The target is the AraC effector-binding domain-containing protein of Methanobacteriales, and the sequence used may cover just one domain of it. Its site consists mostly of strands and adjoining loops, with hydrophobic side chains lying among charged ones. All structures and binding effects described here are computed predictions, not experimental measurements.

Target sequence: MIYLDIDDKIVPEEKLALITKIGPPEMIGVLIEDIAYWAGANKVKITGPPFAIYYSNPQSVPPEEFKYDVGFPIEGEVSGTDKIMIVTIPEHRVVYAMHKGPYSTISQVYDSMVEFVLANNYDVIGSPKEIYINNPEEVPASELLTEIQFPVIKM

Starting minibinder, 76 residues: LRRPPSAYPDDDVLRAFAYQGELFKSAMAQGREFPLELAKAIVEMYEYLKAKGIDRKKVESYADTVEEVVEYIKAQ

Backbone model:
């Protein structure tokens, strides 16, 4: 039996730089590099790991129809581009869990988080967010760390 | 929401309301659709917070957004 620590926390207000993409999730790495390059070129401070927000269920659509945002938390006053949108998201509650392992095994964490939400009187109020804590080019797949967040309201 | 706003702590309703209000604004700015049940929840939370007088200044700062949410719901 795998023990999974699921909990909730208040995420503070964040400013995000986002690209919206429809297409295969393999492009996420390219989009992360594009935003990092833009941030360096414009002296925008990145304040945390990259993330994706998934608007499509991967079991419901083919990969070319996946809709998602890829982004970084940032600091400072900056304008976006045609592709990079700057948004400020207010503080909110999330149910979250840490996944350690290959990205292909994340679905188990989603299943457990859905069960936790239902069993503990939460309602989900937005799309799941995956935060990529470490870089797959720097660690083996078995050591990848991903935080999954469900935005919620708690009874 | 599975339950009326009164079933949740007031500070959690306020937090969820502000969060969803900003997500709605972002979706409209990008020309994206917004989930209908979440749009309805924004209106329910607004009416609850306003009736109970919770953080009046912050809640009223979303009044224009909520009018836009109402029009969005009607267009569906």
């Amino acid at each position: 039996m795998i023990y999974l620590d699921i909990d909730d926390k208040i995420v503070p207000e964040e400013k995000l730089a986002l690209i919206t993409k429809i297409g295969p999730p393999e492009m996420i790495g390219v989009l992360i590099e594009d935003i990092a390059y833009w941030a360096g070129a414009n002296k925008v401070k990145i304040t945390g790991p990259p993330f994706a927000i998934y608007y499509s269920n991967p079991q419901s659509v083919p990969p070319e129809e996946f809709k998602y945002d890829v982004g970084f938390p940032i600091e400072g006053e900056v304008s976006g581009t045609d592709k990079i949108m700057i948004v400020t998201i207010p503080e909110h509650r999330v149910v979250y869990a840490m996944h350690k392992g290959p990205y292909s095994t994340i679905s188990q964490v989603y299943d457990s988080m859905v069960e936790f939400v239902l069993a503990n009187n939460y309602d989900v109020i937005g799309s799941p967010k995956e935060i990529y804590i470490n870089n797959p080019e720097e660690v083996p797949a078995s050591e990848l760390l991903t935080e999954i967040q469900f935005p919620v309201i708690k009874m | 929401l599975r339950r009326p706003p009164s079933a949740y702590p007031d500070d959690d309703v306020l937090r969820a309301f502000a969060y969803q209000g900003e997500l709605f604004k972002s979706a409209m700015a990008q020309g994206r659709e917004f989930p209908l049940e979440l749009a309805k929840a924004i209106v329910e939370m607004y009416e609850y917070l306003k009736a109970k007088g919770i953080d009046r200044k912050k809640v009223e700062s979303y009044a224009d957004t909520v009018e836009e949410v109402v029009e969005y719901i009607k267009a569906q």

The binder meets the site mainly through its N-terminal loop and first helix. The rounds form a ranked series of variants, each made from the running best and compared with it. All edits are in the binder.

Round 1 makes p.Gln20Arg in helix 1, and predicted binding is much weaker. Glutamine lies against target Ile125 and hydrogen-bonds to its backbone, and arginine does the same. Binder Arg32 even gains a salt bridge to target Asp69, so the contacts do not explain the drop. A long, charged side chain may be costly beside the hydrophobic isoleucine.

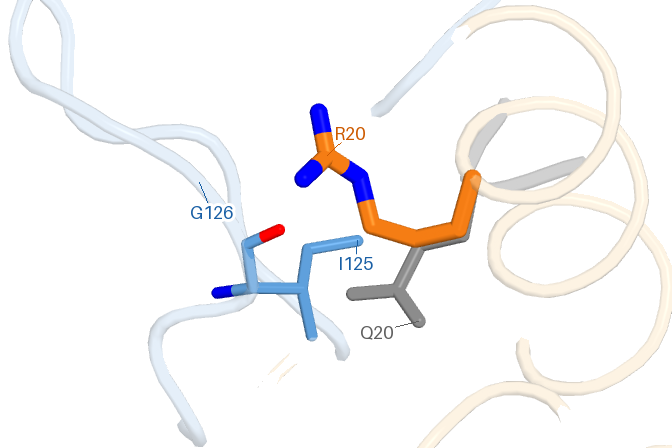
The p.Gln20Arg edit beside target Ile125 and Gly126, with the old side chain gray, the new one orange and target residues blue. Here and below, any dashes link polar atoms that lie close in one sampled model; the text goes by what most predictions agree on, which may be fewer bonds.

Round 2 tries p.Arg2Met in the N-terminal loop, leaving predicted binding about the same. Methionine gives up the salt bridge to target Asp123 and the hydrogen bond to the backbone of target Tyr122. It still rests on Asp123 and bonds to it through its own backbone, which suggests that the charge is dispensable here. The starting design remains the running best.

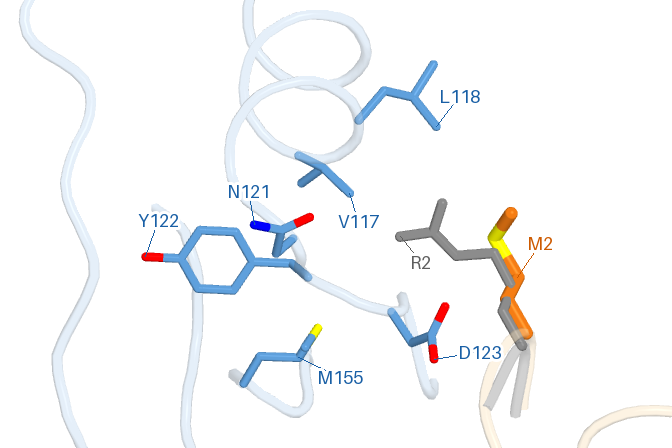
The p.Arg2Met edit near target Asn121, Tyr122, Asp123 and Met155.

In round 3, p.Tyr8Trp in the same loop leaves predicted affinity essentially unchanged. Both rings lie against target Ile153, Lys154 and Met155. Tryptophan loses the hydrogen bond to target Asp123 but spreads over that residue and its neighbors Asn121 and Tyr122. The added surface may offset the lost bond, and the edit is not kept.

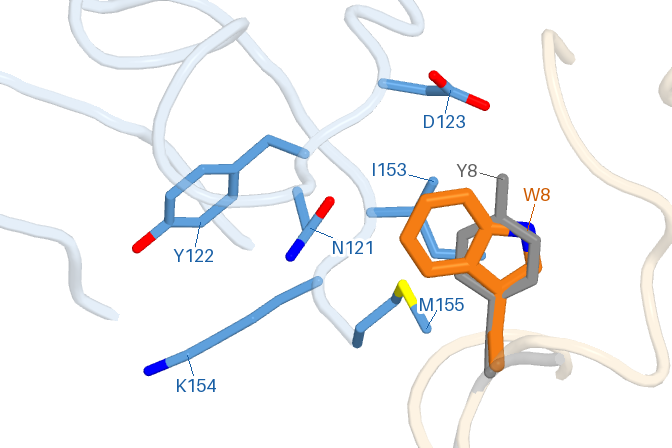
The p.Tyr8Trp edit with target Asn121 to Asp123 and Ile153 to Met155.

Round 4 introduces p.Gln20Tyr, which is predicted to impair binding. Tyrosine preserves the contact with target Ile125 and the bond to its backbone. Farther away, binder Leu1 reaches target Ile153, but binder Arg2 loses its hydrogen bonds to target Tyr122 and Asp123, and binder Tyr8 leaves target Lys154. Accommodating the bulky ring may unsettle the N-terminal loop.

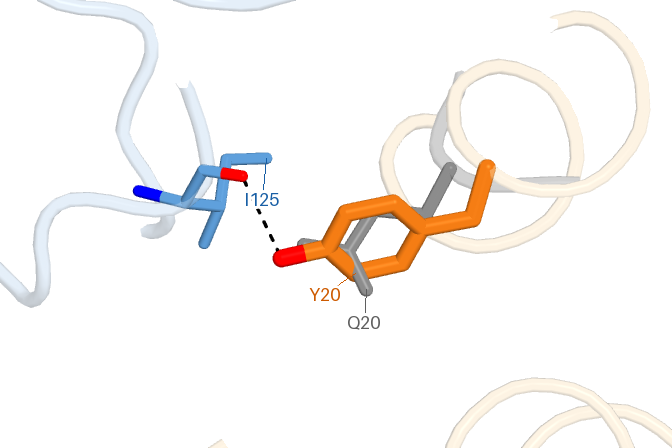
The p.Gln20Tyr edit beside target Ile125.

Round 5 introduces p.Gln20Met, and predicted binding is stronger. Methionine stays against target Ile125 without the backbone hydrogen bond, while binder Leu1 and Ala29 pick up contacts with target Asp123 and Met85, respectively. Since glutamine, arginine and tyrosine all make that bond and rank lower, a nonpolar side chain of moderate size seems to matter more. This variant becomes the running best.

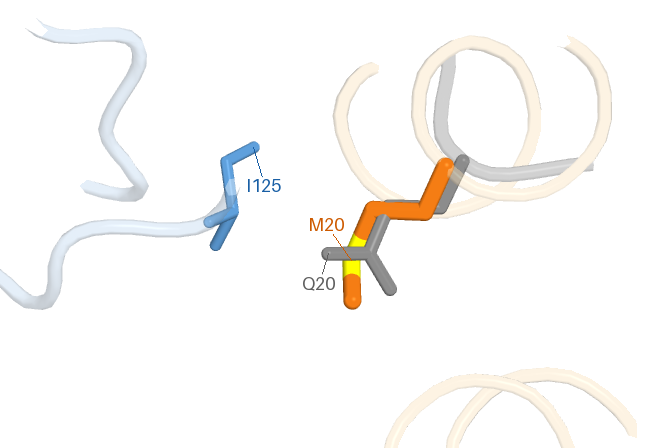
The p.Gln20Met edit beside target Ile125.

With p.Glu22Asp in helix 1, round 6 gives lower predicted affinity. Either acid touches target Pro90, but binder Ala29 loses its contact with target Met85. Aspartate is shorter and less favorable in a helix, so it may change how helix 1 sits even though the charge is preserved. Glutamate stays.

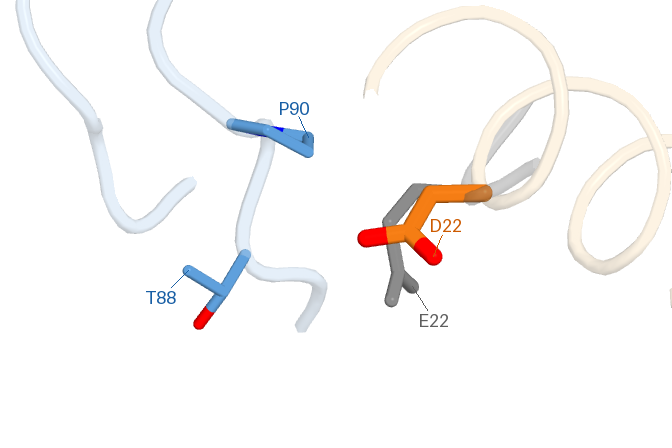
The p.Glu22Asp edit near target Thr88 and Pro90.

Round 7 places p.Arg56Val in helix 3, and predicted binding is about level. Neither side chain has a lasting contact with the target. Elsewhere, binder Arg3 meets and hydrogen-bonds to target Asn121, while binder Ala29 parts from target Met85. The result suits a position outside the interface, and the edit is set aside.

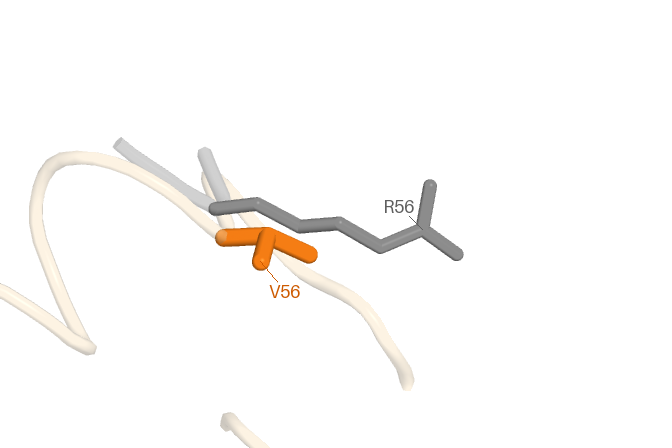
The p.Arg56Val edit, with no target residue close enough to draw.

In round 8, p.Ala16Leu in helix 1 greatly reduces predicted binding. Alanine sits against target Ile153, and leucine reaches target Ile125 as well. However, binder Leu38 loses its own contact with Ile125, and binder Leu1 and Ala29 come away from target Asp123 and Met85. The space probably fits a methyl group, with a larger side chain propping the surfaces apart.

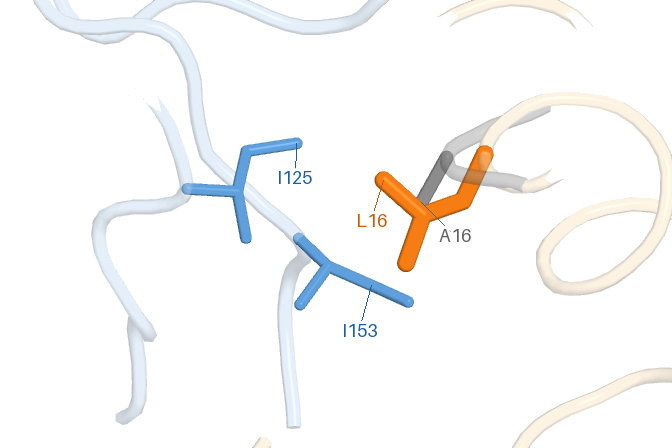
The p.Ala16Leu edit with target Ile125 and Ile153.

Round 9 combines p.Ala16Ile, p.Leu23Phe and p.Gln30Met along helix 1, and predicted affinity is far lower. Isoleucine adds target Ile125 to alanine's contact with Ile153. Phenylalanine settles on target Ile53 and Ile89, whereas leucine only grazes target Ile125 and Gly126. Methionine keeps the contact with target Met85 and exchanges a hydrogen bond to target Thr20 for simple packing.

Binder Arg32 gains contact with Thr20 and a salt bridge to target Asp69, but the N-terminal loop loosens: its Leu1 leaves target Asp123, and its Arg2 loses the hydrogen bonds to target Tyr122 and Asp123. Crowding at position 16 would agree with round 8, though the three edits cannot be judged separately. None is kept.

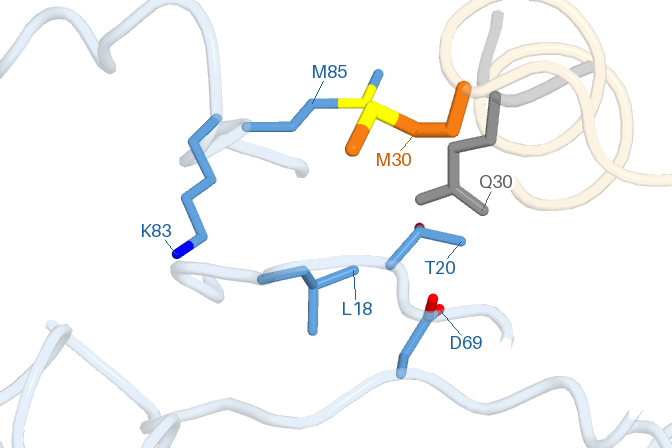
The p.Gln30Met edit near target Leu18, Thr20, Asp69 and Met85.

Round 10 brings together p.Asp12Thr, p.Ala18Leu and p.Met20Ile, all in helix 1, and predicted binding is much weaker. Threonine still touches target Ile153 but lacks aspartate's salt bridge to target Arg93 and its hydrogen bond to the backbone of target Lys154. Binder positions 18 and 20 keep their respective partners, target Pro90 and Ile125, while binder Arg15 loses contact with target Ile10. Removing the acid is a plausible cause, but so are extra bulk at position 18 and the addition of beta-branched residues to a helix.

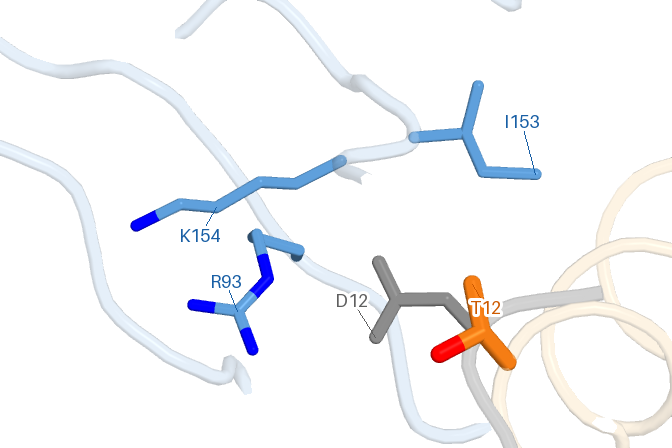
The p.Asp12Thr edit with target Arg93, Ile153 and Lys154.

Round 11 makes p.Pro9Tyr in the N-terminal loop, which is predicted to impair binding severely. Proline rests on target Met155, whereas tyrosine meets target Tyr55, Ser56 and Asn57, and the binder shifts on the target. Binder Arg2 loses its hydrogen bonds to target Tyr122 and Asp123, along with its packing against the latter. Proline's compact, rigid ring may help hold the loop in place.

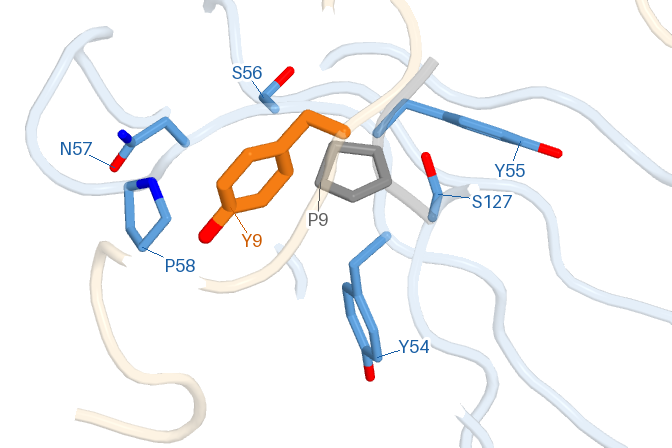
The p.Pro9Tyr edit near target Tyr55, Ser56 and Asn57, with the old binder laid onto the new pose.

For p.Leu38Tyr in helix 2, round 12 shows no clear change in predicted binding. Leucine touches target Ile125, and tyrosine extends across target Val124 and Gly126 too, while binder Leu1 loses contact with target Asp123. There appears to be room for a ring but no net benefit, so leucine stays.

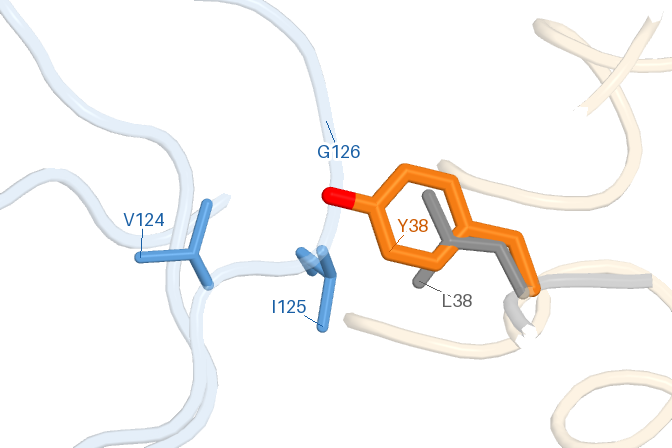
The p.Leu38Tyr edit beside target Val124, Ile125 and Gly126.

Round 13 tries p.Asp12Glu, and predicted affinity is higher. Glutamate retains the salt bridge to target Arg93, the contact with target Ile153 and the hydrogen bond to the backbone of target Lys154. It also lies closely against Arg93 and Lys154. The extra methylene probably supplies packing while letting the carboxylate serve the same partners. The edit joins p.Gln20Met in the running best.

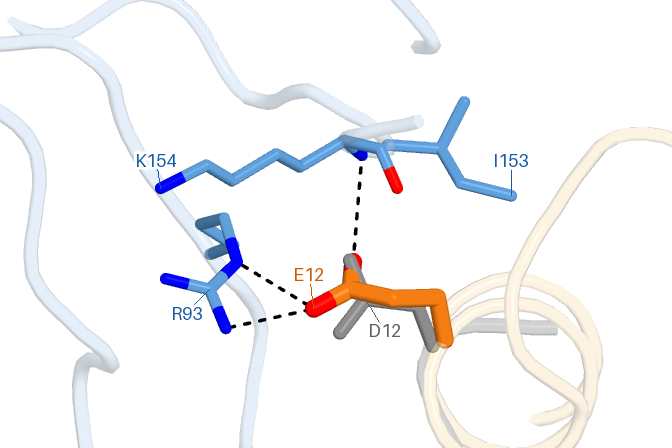
The p.Asp12Glu edit with target Arg93, Ile153 and Lys154.

Round 14 combines p.Tyr19Ser, p.Glu22Phe and p.Ser26Ile in helix 1, and predicted binding is roughly unchanged. Tyrosine nestles among target Ile89, His92, Ile125 and Pro151, whereas serine at that position hardly reaches the surface. Phenylalanine takes over glutamate's contact with target Pro90. At position 26, a faint touch on target Met85 and Val87 becomes real packing against target Val87 and Ile89, and binder Gln30 gains a hydrogen bond to target Asp69. Gains and losses may cancel, so this does not show that the tyrosine is expendable. The set is not carried forward.

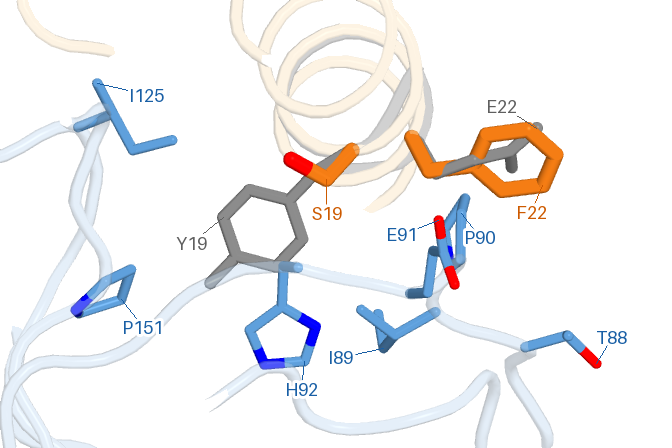
The p.Tyr19Ser and p.Glu22Phe edits near target Ile89, Pro90, His92, Ile125 and Pro151.

In round 15, p.Ala16Val reduces predicted binding. Like leucine and isoleucine, valine reaches target Ile125 in addition to Ile153. The binder's loop again suffers: Leu1 leaves target Asp123, Arg2 loses its bond to target Tyr122, and Tyr8 leaves target Lys154. Binder Arg32 also comes near the like-charged target Lys67. Even this modest enlargement seems to disturb the fit, and alanine stays.

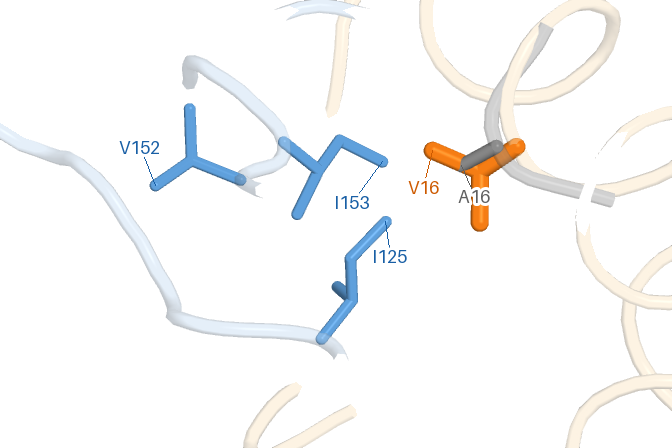
The p.Ala16Val edit with target Ile125, Val152 and Ile153.

Round 16 combines p.Met20Leu, p.Leu23Gln and p.Ser26Ile in helix 1, and predicted binding is improved. Leucine maintains methionine's nonpolar contact with target Ile125. Position 23 stays marginal, with glutamine only brushing target Ile89. Isoleucine rests on target Val87, which serine scarcely reaches, and binder Gln30 gains packing against target Thr20 and a hydrogen bond to target Asp69. This end of the helix may be better seated, but no edit can be credited alone. All three enter the running best.

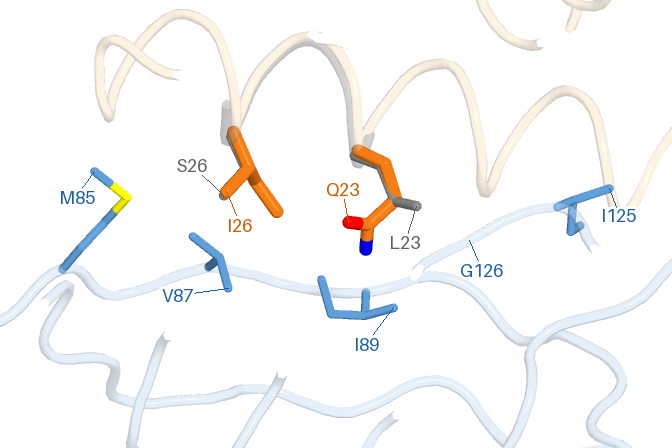
The p.Ser26Ile and p.Leu23Gln edits near target Met85, Val87, Ile89, Ile125 and Gly126.

The round 16 variant is the best overall, with predicted binding far stronger than that of the start and a confidently modelled interface. Relative to the start, it carries p.Asp12Glu, p.Gln20Leu, p.Leu23Gln and p.Ser26Ile.

Final sequence: LRRPPSAYPDDEVLRAFAYLGEQFKIAMAQGREFPLELAKAIVEMYEYLKAKGIDRKKVESYADTVEEVVEYIKAQ

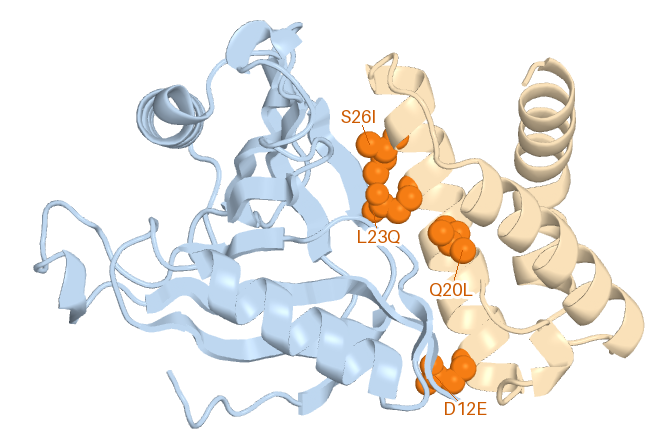
The whole final complex, with the target pale blue, the binder pale orange and side chains that differ from the start as orange spheres.

For this target, the predictions favor a closely seated helix with nonpolar contacts in the middle and polar ones toward the ends. Binder position 12 does best with glutamate, which pairs with target Arg93 and the Lys154 backbone. Position 16 prefers alanine against target Ile153. Position 20 suits a medium-sized nonpolar side chain against target Ile125, with methionine supported by a single edit and leucine as part of a set. Isoleucine at 26, against target Val87, is likewise supported only in combination. Binder Arg15 pairing with target Glu91, binder Tyr19 covering the patch around target Ile89, and binder Gln30 bonding to target Thr20 and Asp69 also carry the modelled interface, though none is tested alone.

The predictions also favor keeping the N-terminal loop against target Asp123 and Met155, with proline at binder position 9. The edits tried at positions 2, 8, 38 and 56 are tolerated without gain. Predicted binding is best served by avoiding larger side chains at 16, arginine or tyrosine at 20, aspartate at 22 and tyrosine at 9, and by treating removal of the acid at 12 with caution.